# Fitting a minibinder to IraP

The target, the anti-adapter protein IraP from Pluralibacter: MKNLIAQLLITLAEKEEESKKLTIRVEALEIVLTTLLRQMKQARRLTVTTEVESTLTDLMHGPLVNDGDRELLHWHIERILHSPYR

The starting binder, 93 residues long: DDDDDEDVEVLRRLLRRLRRTYIEGLKDKILAVLIVLTAVFSALGDGDDDGEFLRDALEVLIEAFEEIIAEFQRQQEDLDDLEEAIDEIEEDS

Computed backbone of the complex, before any changes:
């Protein structure tokens, strides 16, 4: 019982570290993606923005996610699309 | 008994904090990246010099992102398994 609880505490600490590393990988990928967006010509970037807004509109009208998730999703997308130097 | 109940509550609190701090926010980040990445892929034209360089870079990015999605799913499963293990300890108490 106590030994099993100690093992679970150790496992939880390991999973927290794995989650932290995955978050860093996603953030690194975000930086690469925003850098690629800056390399695009303006017309292509406008096409990307229009397509993303269309997808968001479809998701916002669907039953997929709660209101909190929708707001956070929109915030992340705006940050990626409008981050010219990050 | 009483000590075990306190230990289980600590485990549940730590698991709940891990889900809130990393997993819940990460889901929306991953979805946002997927939406933008898909739109970038759709917007690239064939035979364009800029399009060819960007397409090559995008393919590397898509591969990296697929690995991220698989790892995220694995972490979700691992946390579900941990919760089940905690539930079993509580049942034995």
């Amino acid at each position: 019982m106590k030994n099993l609880i100690a093992q679970l505490l150790i496992t939880l600490a390991e999973k927290e570290e794995e989650s932290k590393k995955l978050t860093i990988r996603v953030e690194a990928l975000e930086i690469v993606l925003t850098t690629l967006l800056r390399q695009m010509k303006q017309a292509r970037r406008l096409t990307v923005t229009t397509e993303v807004e269309s997808t968001l509109t479809d998701l916002m009208h669907g039953p997929l996610v709660n209101d909190g998730d929708r707001e956070l999703l929109h915030w992340h997308i705006e940050r990626i699309l409008h981050s010219p130097y990050r | 008994d009483d000590d075990d109940d306190e230990d289980v509550e600590v485990l549940r609190r730590l698991l709940r904090r891990l889900r809130r701090t990393y997993i819940e926010g990460l889901k929306d980040k991953i979805l946002a990246v997927l939406i933008v990445l898909t739109a970038v892929f759709s917007a690239l034209g064939d035979g364009d010099d800029d399009g060819e360089f960007l397409r090559d870079a995008l393919e590397v990015l898509i591969e990296a992102f697929e690995e991220i999605i698989a790892e995220f799913q694995r972490q979700q499963e691992d946390l579900d398994d941990l919760e089940e293990a905690i539930d079993e300890i509580e049942e034995d108490s």

The site is mostly helical. Along it, the binder's two helices meet hydrophobic target residues such as Leu12, Leu22, Leu29, Leu33 and Leu73, interspersed with charges such as Glu27, Arg44 and Asp69. All structures and binding effects here are predictions, and none is measured. Each step makes substitutions in the incumbent, the best binder so far.

## Step 1

Q: We change binder leucine 31 to threonine and aspartate 50 to asparagine. Leu31 rests on target Leu73, while Asp50 grazes target Lys41 and Arg44. What is the effect on predicted affinity?

A: Nothing discernible, so the starting design remains the incumbent. Thr31 still reaches target Leu73, and Asn50 only brushes target Gln39.

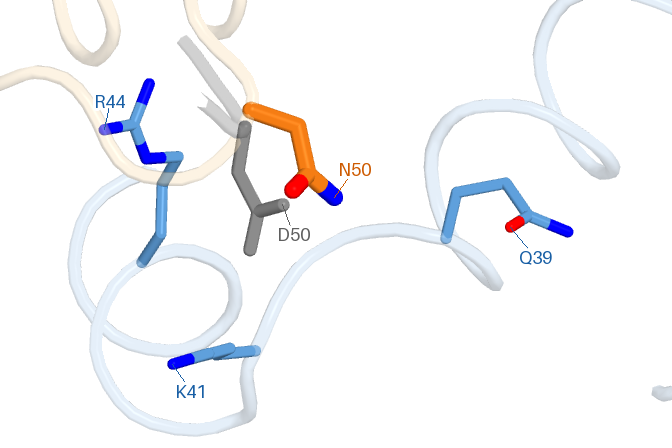
Aspartate 50 to asparagine near target Gln39, Lys41 and Arg44, with the old side chain gray, the new one orange and target residues blue. In every panel, a dashed line is a polar contact in that particular model; the text goes by what most predictions agree on, which may be fewer bonds.

## Step 2

Q: Try alanine 39 to glutamate and leucine 79 to phenylalanine. Ala39 meets target Val48 and Glu51, and Leu79 meets target Lys15. Is the binder predicted to become less sticky?

A: No, about equally sticky, and the incumbent stays. Glu39 reaches target Val52 and hydrogen-bonds to Thr55, but repulsion from target Glu51 may offset this. Phe79 keeps the old contact.

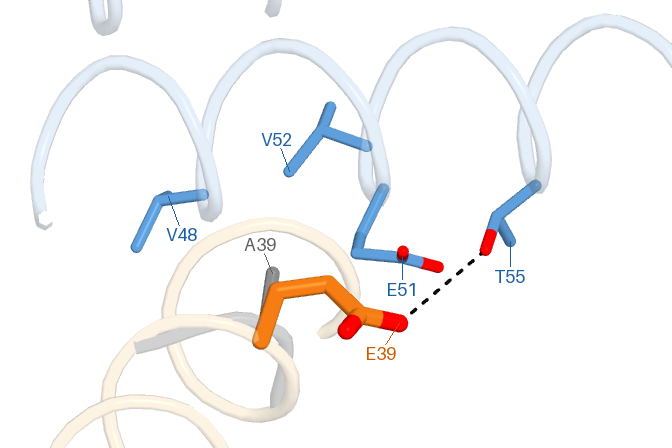
Alanine 39 to glutamate among target Val48, Glu51, Val52 and Thr55.

## Step 3

Q: How is modelled binding affected by aspartate 4 to glutamate and alanine 64 to valine? Asp4 touches target Met1, and Ala64 skims target Leu29.

A: It isn't, really, and neither is kept. Glu4 preserves the charge and the contact, while Val64 finds no consistent partner.

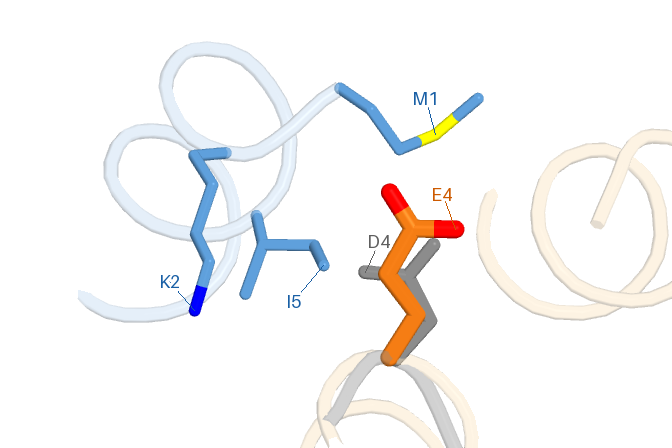
Aspartate 4 to glutamate beside target Met1, Lys2 and Ile5.

## Step 4

Q: Aspartate 50 to asparagine returns, now with leucine 82 to isoleucine. Asp50 is at the interface's edge, and Leu82 lies against target Thr11 and Leu12. Is the prediction better, worse or a tie?

A: A tie, leaving the incumbent in place. Ile82, an isomer of leucine, keeps both partners, and Asn50 makes no lasting contact.

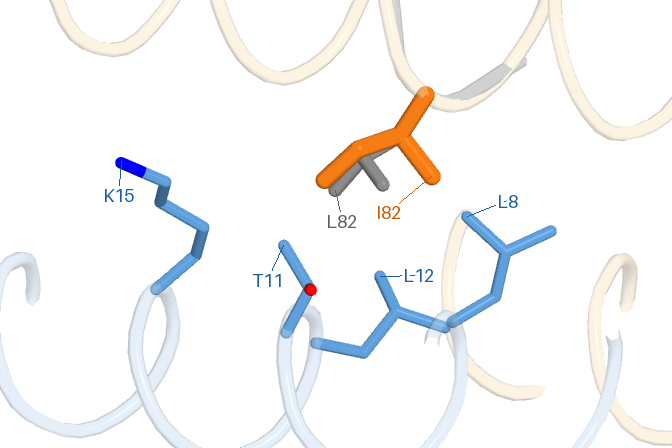
Leucine 82 to isoleucine near target Leu8, Thr11, Leu12 and Lys15.

## Step 5

Q: Take aspartate 28 to isoleucine and valine 33 to leucine, both in the first helix. Asp28 touches target Leu72 and the similarly charged Asp69, while Val33 meets target Leu29 and Glu30. How does predicted recognition of the target change?

A: It improves, and this variant becomes the incumbent. Ile28 keeps both neighbours and adds target Leu73, while Leu33 adds target Ile80. Removing a repulsive charge and covering more hydrophobic surface are both plausible reasons, but we cannot divide the credit.

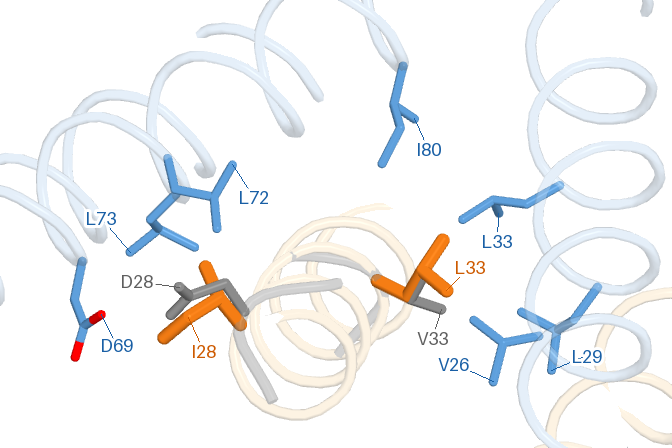
Aspartate 28 to isoleucine and valine 33 to leucine, with target residues including Leu29, Asp69, Leu73 and Ile80.

## Step 6

Q: Leu14 of the binder touches target Leu12, and Ile68 spans target Leu22, Arg25, Val26 and Leu29. Do we expect looser binding after leucine 14 to lysine and isoleucine 68 to valine?

A: No, it is predicted to be about as tight, and neither is kept. Lys14 shifts to target Leu9. The shorter Val68 loses only target Val26, apparently a dispensable contact.

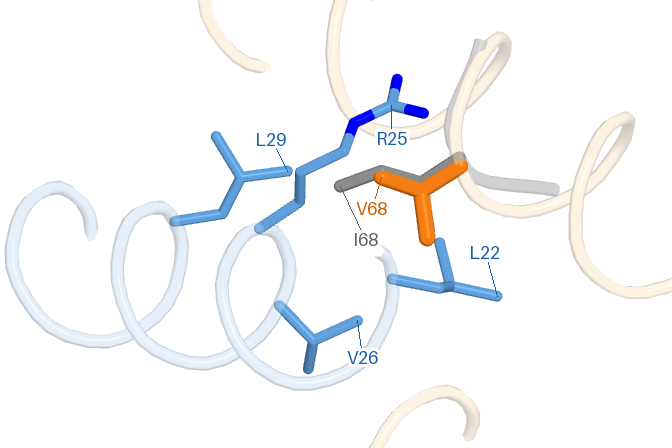
Isoleucine 68 to valine against target Leu22, Arg25, Val26 and Leu29.

## Step 7

Q: Consider isoleucine 28 to methionine and isoleucine 30 to phenylalanine. Ile28 covers target Asp69, Leu72 and Leu73, and Ile30 touches target Val26. What happens to computed affinity?

A: There is no discernible effect, and the incumbent stands. Met28 loses target Leu73, and Phe30 stays on target Val26. Methionine is also uncharged, so avoiding repulsion may matter more here than exact shape.

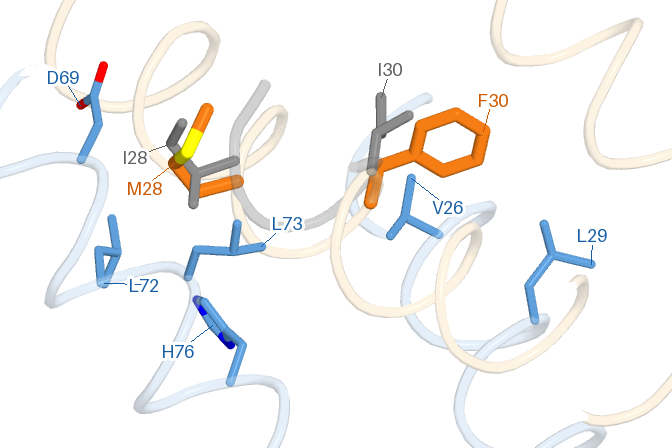
Isoleucine 28 to methionine and isoleucine 30 to phenylalanine, near target Val26, Asp69, Leu72 and Leu73.

## Step 8

Q: Next come leucine 14 to tyrosine and aspartate 50 to glutamine. Leu14 meets target Leu12, and in the incumbent Asp50 forms a salt bridge with target Arg44. Does the modelled binder lose stickiness?

A: No, it is about as sticky, so we keep the incumbent. Tyr14 adds a hydrogen bond to target Glu16. Gln50 trades the salt bridge for contact with target Met40 and hydrogen bonds to the backbone of Gln39 and Lys41. Such bonds may merely replace bonds to water.

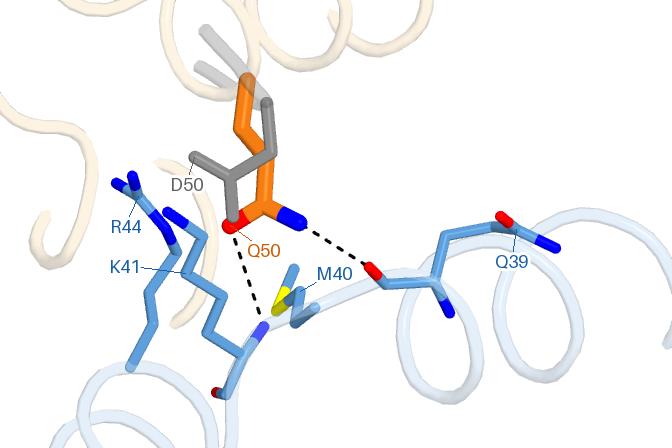
Aspartate 50 to glutamine beside target Gln39, Met40, Lys41 and Arg44.

## Step 9

Q: How is predicted binding affected by leucine 33 to tryptophan and leucine 61 to isoleucine? Binder Leu33 touches target Leu29, Glu30 and Ile80, and binder Leu61 touches target Leu29, Val32 and Leu33.

A: Negatively, and both are dropped. Trp33 swaps target Ile80 for target Leu33, while Ile61 keeps only Val32 and gains Leu36. Binder Lys29 also loses its salt bridge to target Glu30. The large ring may disturb the surrounding fit, though its effect is not isolated.

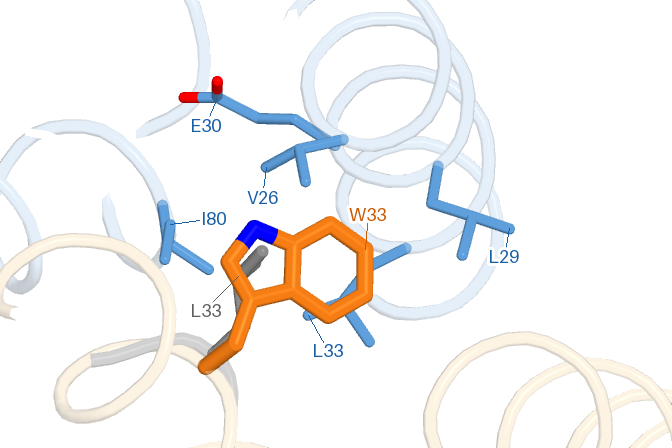
Leucine 33 to tryptophan among target Val26, Leu29, Glu30, Leu33 and Ile80.

## Step 10

Q: Now we change aspartate 50 to glutamate and leucine 82 to glutamate. Asp50 pairs with target Arg44, and Leu82 meets target Thr11 and Leu12. Better, worse or a tie in the prediction?

A: A tie, and the incumbent holds. Glu50 keeps the salt bridge and reaches target Met40 and Lys41. Glu82 retains both partners and adds target Leu8, perhaps by lying against them with its charged tip in water.

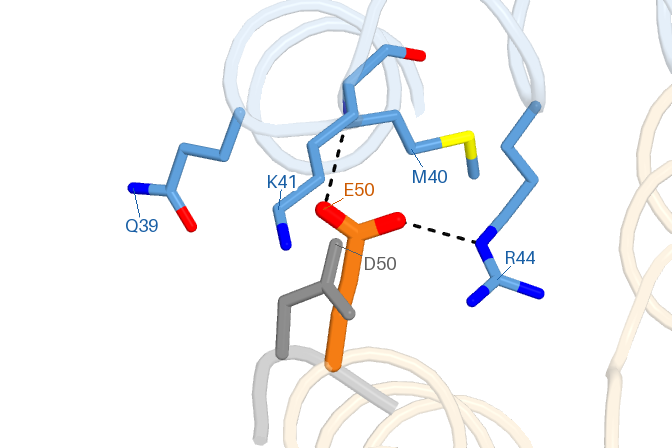
Aspartate 50 to glutamate near target Gln39, Met40, Lys41 and Arg44.

## Step 11

Q: Asp48, in the binder's loop, pairs with target Arg44, while binder Glu71 touches target Leu22 close to the negative Glu18. How do aspartate 48 to glutamine and glutamate 71 to isoleucine alter modelled recognition?

A: It is essentially unchanged, and neither is kept. Ile71 stays on target Leu22 without the repulsion, but Gln48 gives up its salt bridge, and binder Arg74 loses one with target Glu18. Gains and losses may cancel.

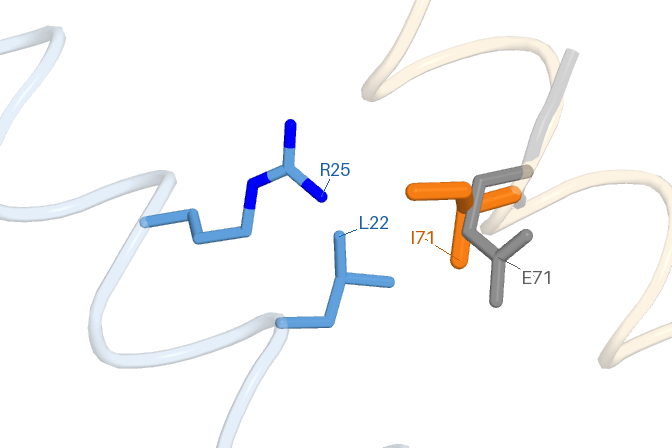
Glutamate 71 to isoleucine beside target Leu22 and Arg25.

## Step 12

Q: Take lysine 29 to arginine and valine 36 to isoleucine. Lys29 touches target Val26 and His76 and pairs with Glu30, near the positive Arg79. Val36 sits against target Leu33, Ile80 and Leu81. Is the target predicted to be bound less tightly?

A: No, more tightly, and this is the new incumbent. Arg29, still near target Arg79, bridges both Glu27 and Glu30, as its broad charged group allows. Ile36 adds target Ile77, probably filling a hydrophobic space more completely. Either or both could explain the gain.

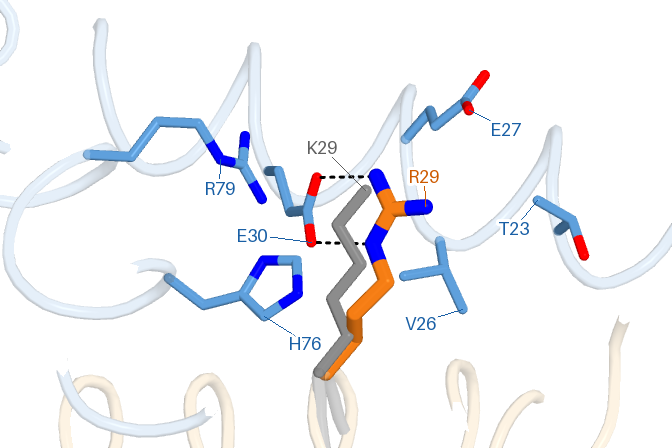
Lysine 29 to arginine, with target residues including Glu27, Glu30, His76 and Arg79.

## Step 13

Q: Near the binder's C-terminus, Leu82 touches target Leu12, and Ile89 touches target Met1 and Leu4. What do leucine 82 to phenylalanine and isoleucine 89 to threonine do to predicted affinity?

A: Nothing discernible, so the incumbent stays. Phe82 adds target Leu8 and Thr11, and Thr89 keeps both partners. Position 82 seems permissive, having accepted branched, acidic and aromatic side chains.

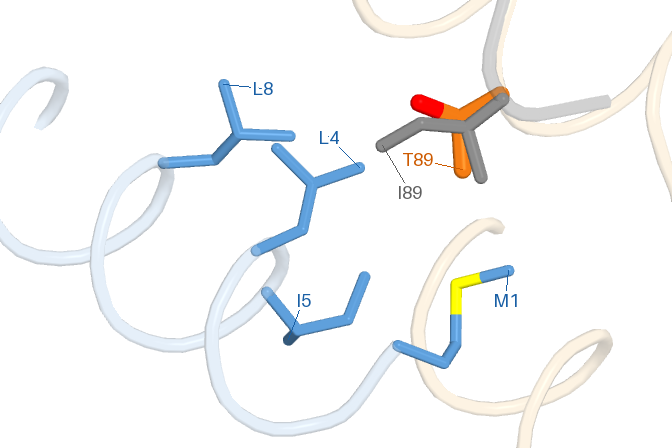
Isoleucine 89 to threonine near target Met1, Leu4, Ile5 and Leu8.

## Step 14

Q: Try leucine 18 to isoleucine with leucine 61 to isoleucine. Leu18 meets target Lys15 and Glu16, and Leu61 now covers target Leu29, Val32, Leu33 and Leu36. Should we expect a less sticky binder?

A: No, predicted stickiness is about equal, and neither is kept. Ile18 exchanges target Lys15 for Leu12, and Ile61 loses only target Leu33. This tolerance casts suspicion on tryptophan in step 9, although the surrounding binder differs.

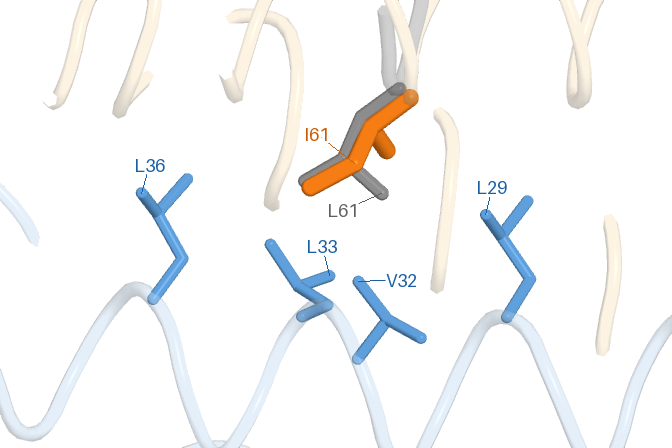
Leucine 61 to isoleucine against target Leu29, Val32, Leu33 and Leu36.

## Step 15

Q: How is computed binding affected by isoleucine 28 to phenylalanine and isoleucine 36 to alanine? Ile28 lies on target Asp69, Leu72 and Leu73, and Ile36 on target Leu33, Ile77, Ile80 and Leu81.

A: Negatively, so the incumbent remains. Phe28 keeps the same partners, whereas Ala36 only grazes target Leu33, Val52 and Ile80. An emptied hydrophobic pocket is the likelier cause, though the ring may contribute.

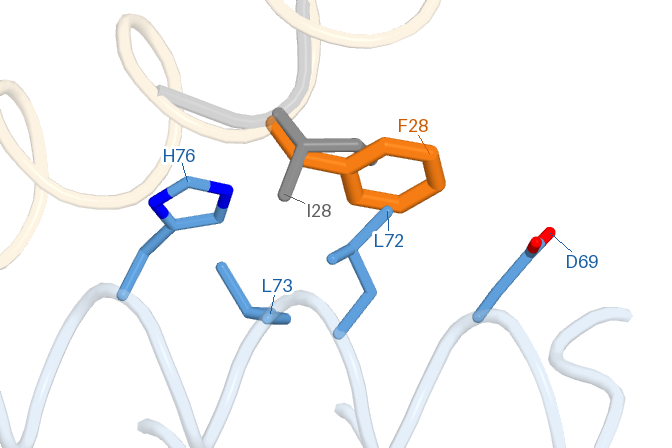
Isoleucine 28 to phenylalanine beside target Asp69, Leu72, Leu73 and His76.

## Step 16

Q: The binder's loop residue Asp49 skims target Lys41, and its Ala85 skims target Leu8. Are aspartate 49 to tyrosine and alanine 85 to glycine predicted to be better, worse or a tie?

A: A tie, and neither is kept. Tyr49 just brushes target Arg44, and Gly85 remains marginal to target Leu8. Both positions probably contribute little.

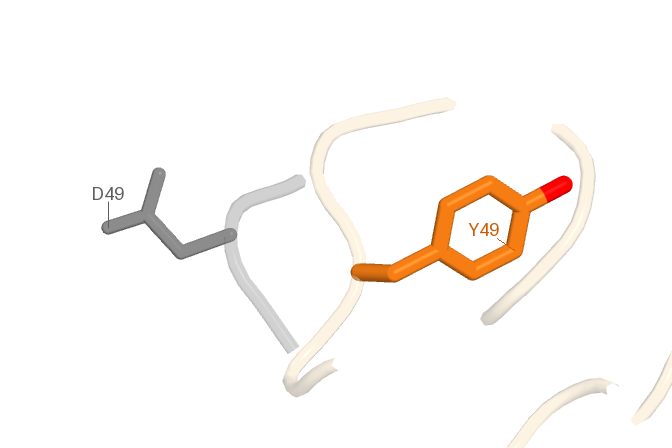
Aspartate 49 to tyrosine, with the old binder laid onto the new pose and no target residue close enough to draw.

## Step 17

Q: Consider alanine 32 to phenylalanine and alanine 39 to isoleucine. Ala32 lightly touches target Leu73, His76 and Ile77, and Ala39 meets target Val48 and Glu51. How does predicted recognition change?

A: It worsens, and both are dropped. Phe32 presses against target Leu56, His76, Ile77 and Ile80, and Ile39 adds target Val52. Yet binder Leu31 and Ile35 both lose target Leu73, and Ile35 loses Val52. The ring may wedge the helices apart. Position 39 accepted the larger glutamate in step 2, making Phe32 the stronger suspect.

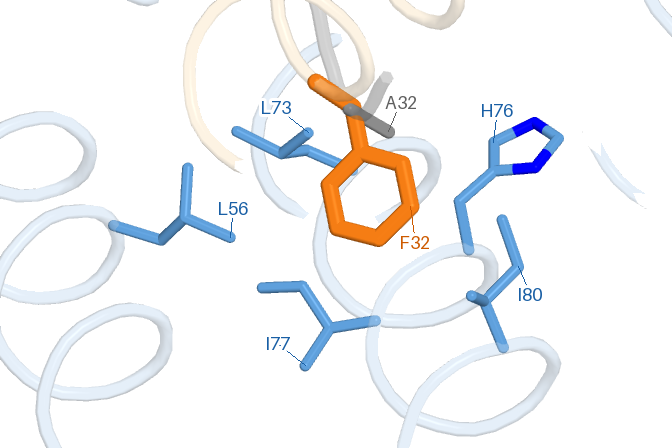
Alanine 32 to phenylalanine among target Leu56, Leu73, His76, Ile77 and Ile80.

## Step 18

Q: Binder Asp7 pairs with target Lys2 and touches Ile5, while binder Leu31 rests on target Leu73. Do we expect looser binding after aspartate 7 to asparagine and leucine 31 to alanine?

A: No, it is modelled as about equally tight, and the incumbent stays. Asn7 keeps target Ile5 but loses a salt bridge that already comes and goes between variants. Ala31 hardly reaches target Leu73, suggesting that bulk is optional here.

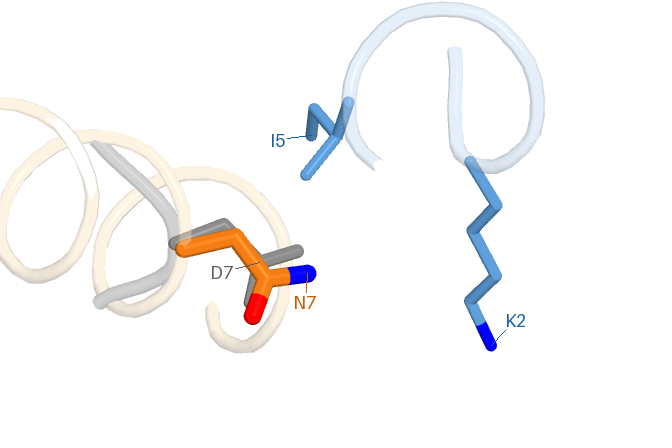
Aspartate 7 to asparagine near target Lys2 and Ile5.

## What IraP asks of a binder

The best design overall comes from step 12: DDDDDEDVEVLRRLLRRLRRTYIEGLKIRILALLIILTAVFSALGDGDDDGEFLRDALEVLIEAFEEIIAEFQRQQEDLDDLEEAIDEIEEDS

It carries Ile28, Arg29, Leu33 and Ile36. Its predicted binding is far better than the starting design's, and its interface is modelled with confidence.

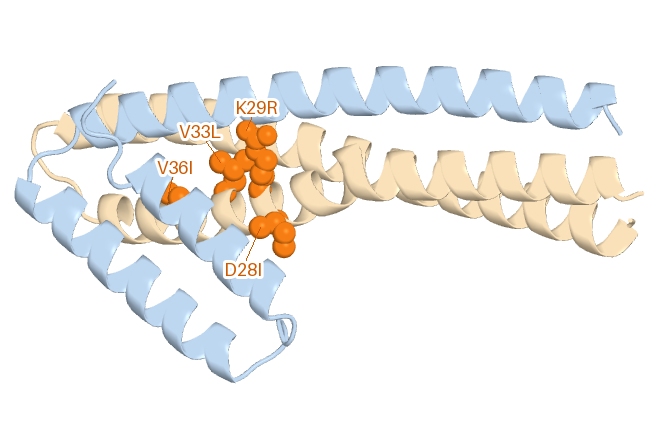
The final complex, with the target pale blue, the binder pale orange and side chains that differ from the start as orange spheres.

The predictions favor a close fit along binder positions 28 to 36, though every substitution was assessed as part of a pair. Position 28 suits an uncharged, hydrophobic side chain beside target Asp69, Leu72 and Leu73. Position 29 suits arginine, which reaches target Glu27 and Glu30. Medium aliphatic residues fit at 33 and 36, with Ile36 contacting target Leu33, Ile77, Ile80 and Leu81.

Binder Leu11, Leu26, Ile35, Leu61 and Ile68 supply further hydrophobic packing, though only the last two were varied. Changes near the binder's ends and around its loop make little predicted difference.

The predictions favor avoiding a negative charge at 28, large rings at 32 and 33, and a side chain as small as alanine at 36. Extra contacts alone are no guide: this target appears to want its hydrophobic spaces filled without crowding.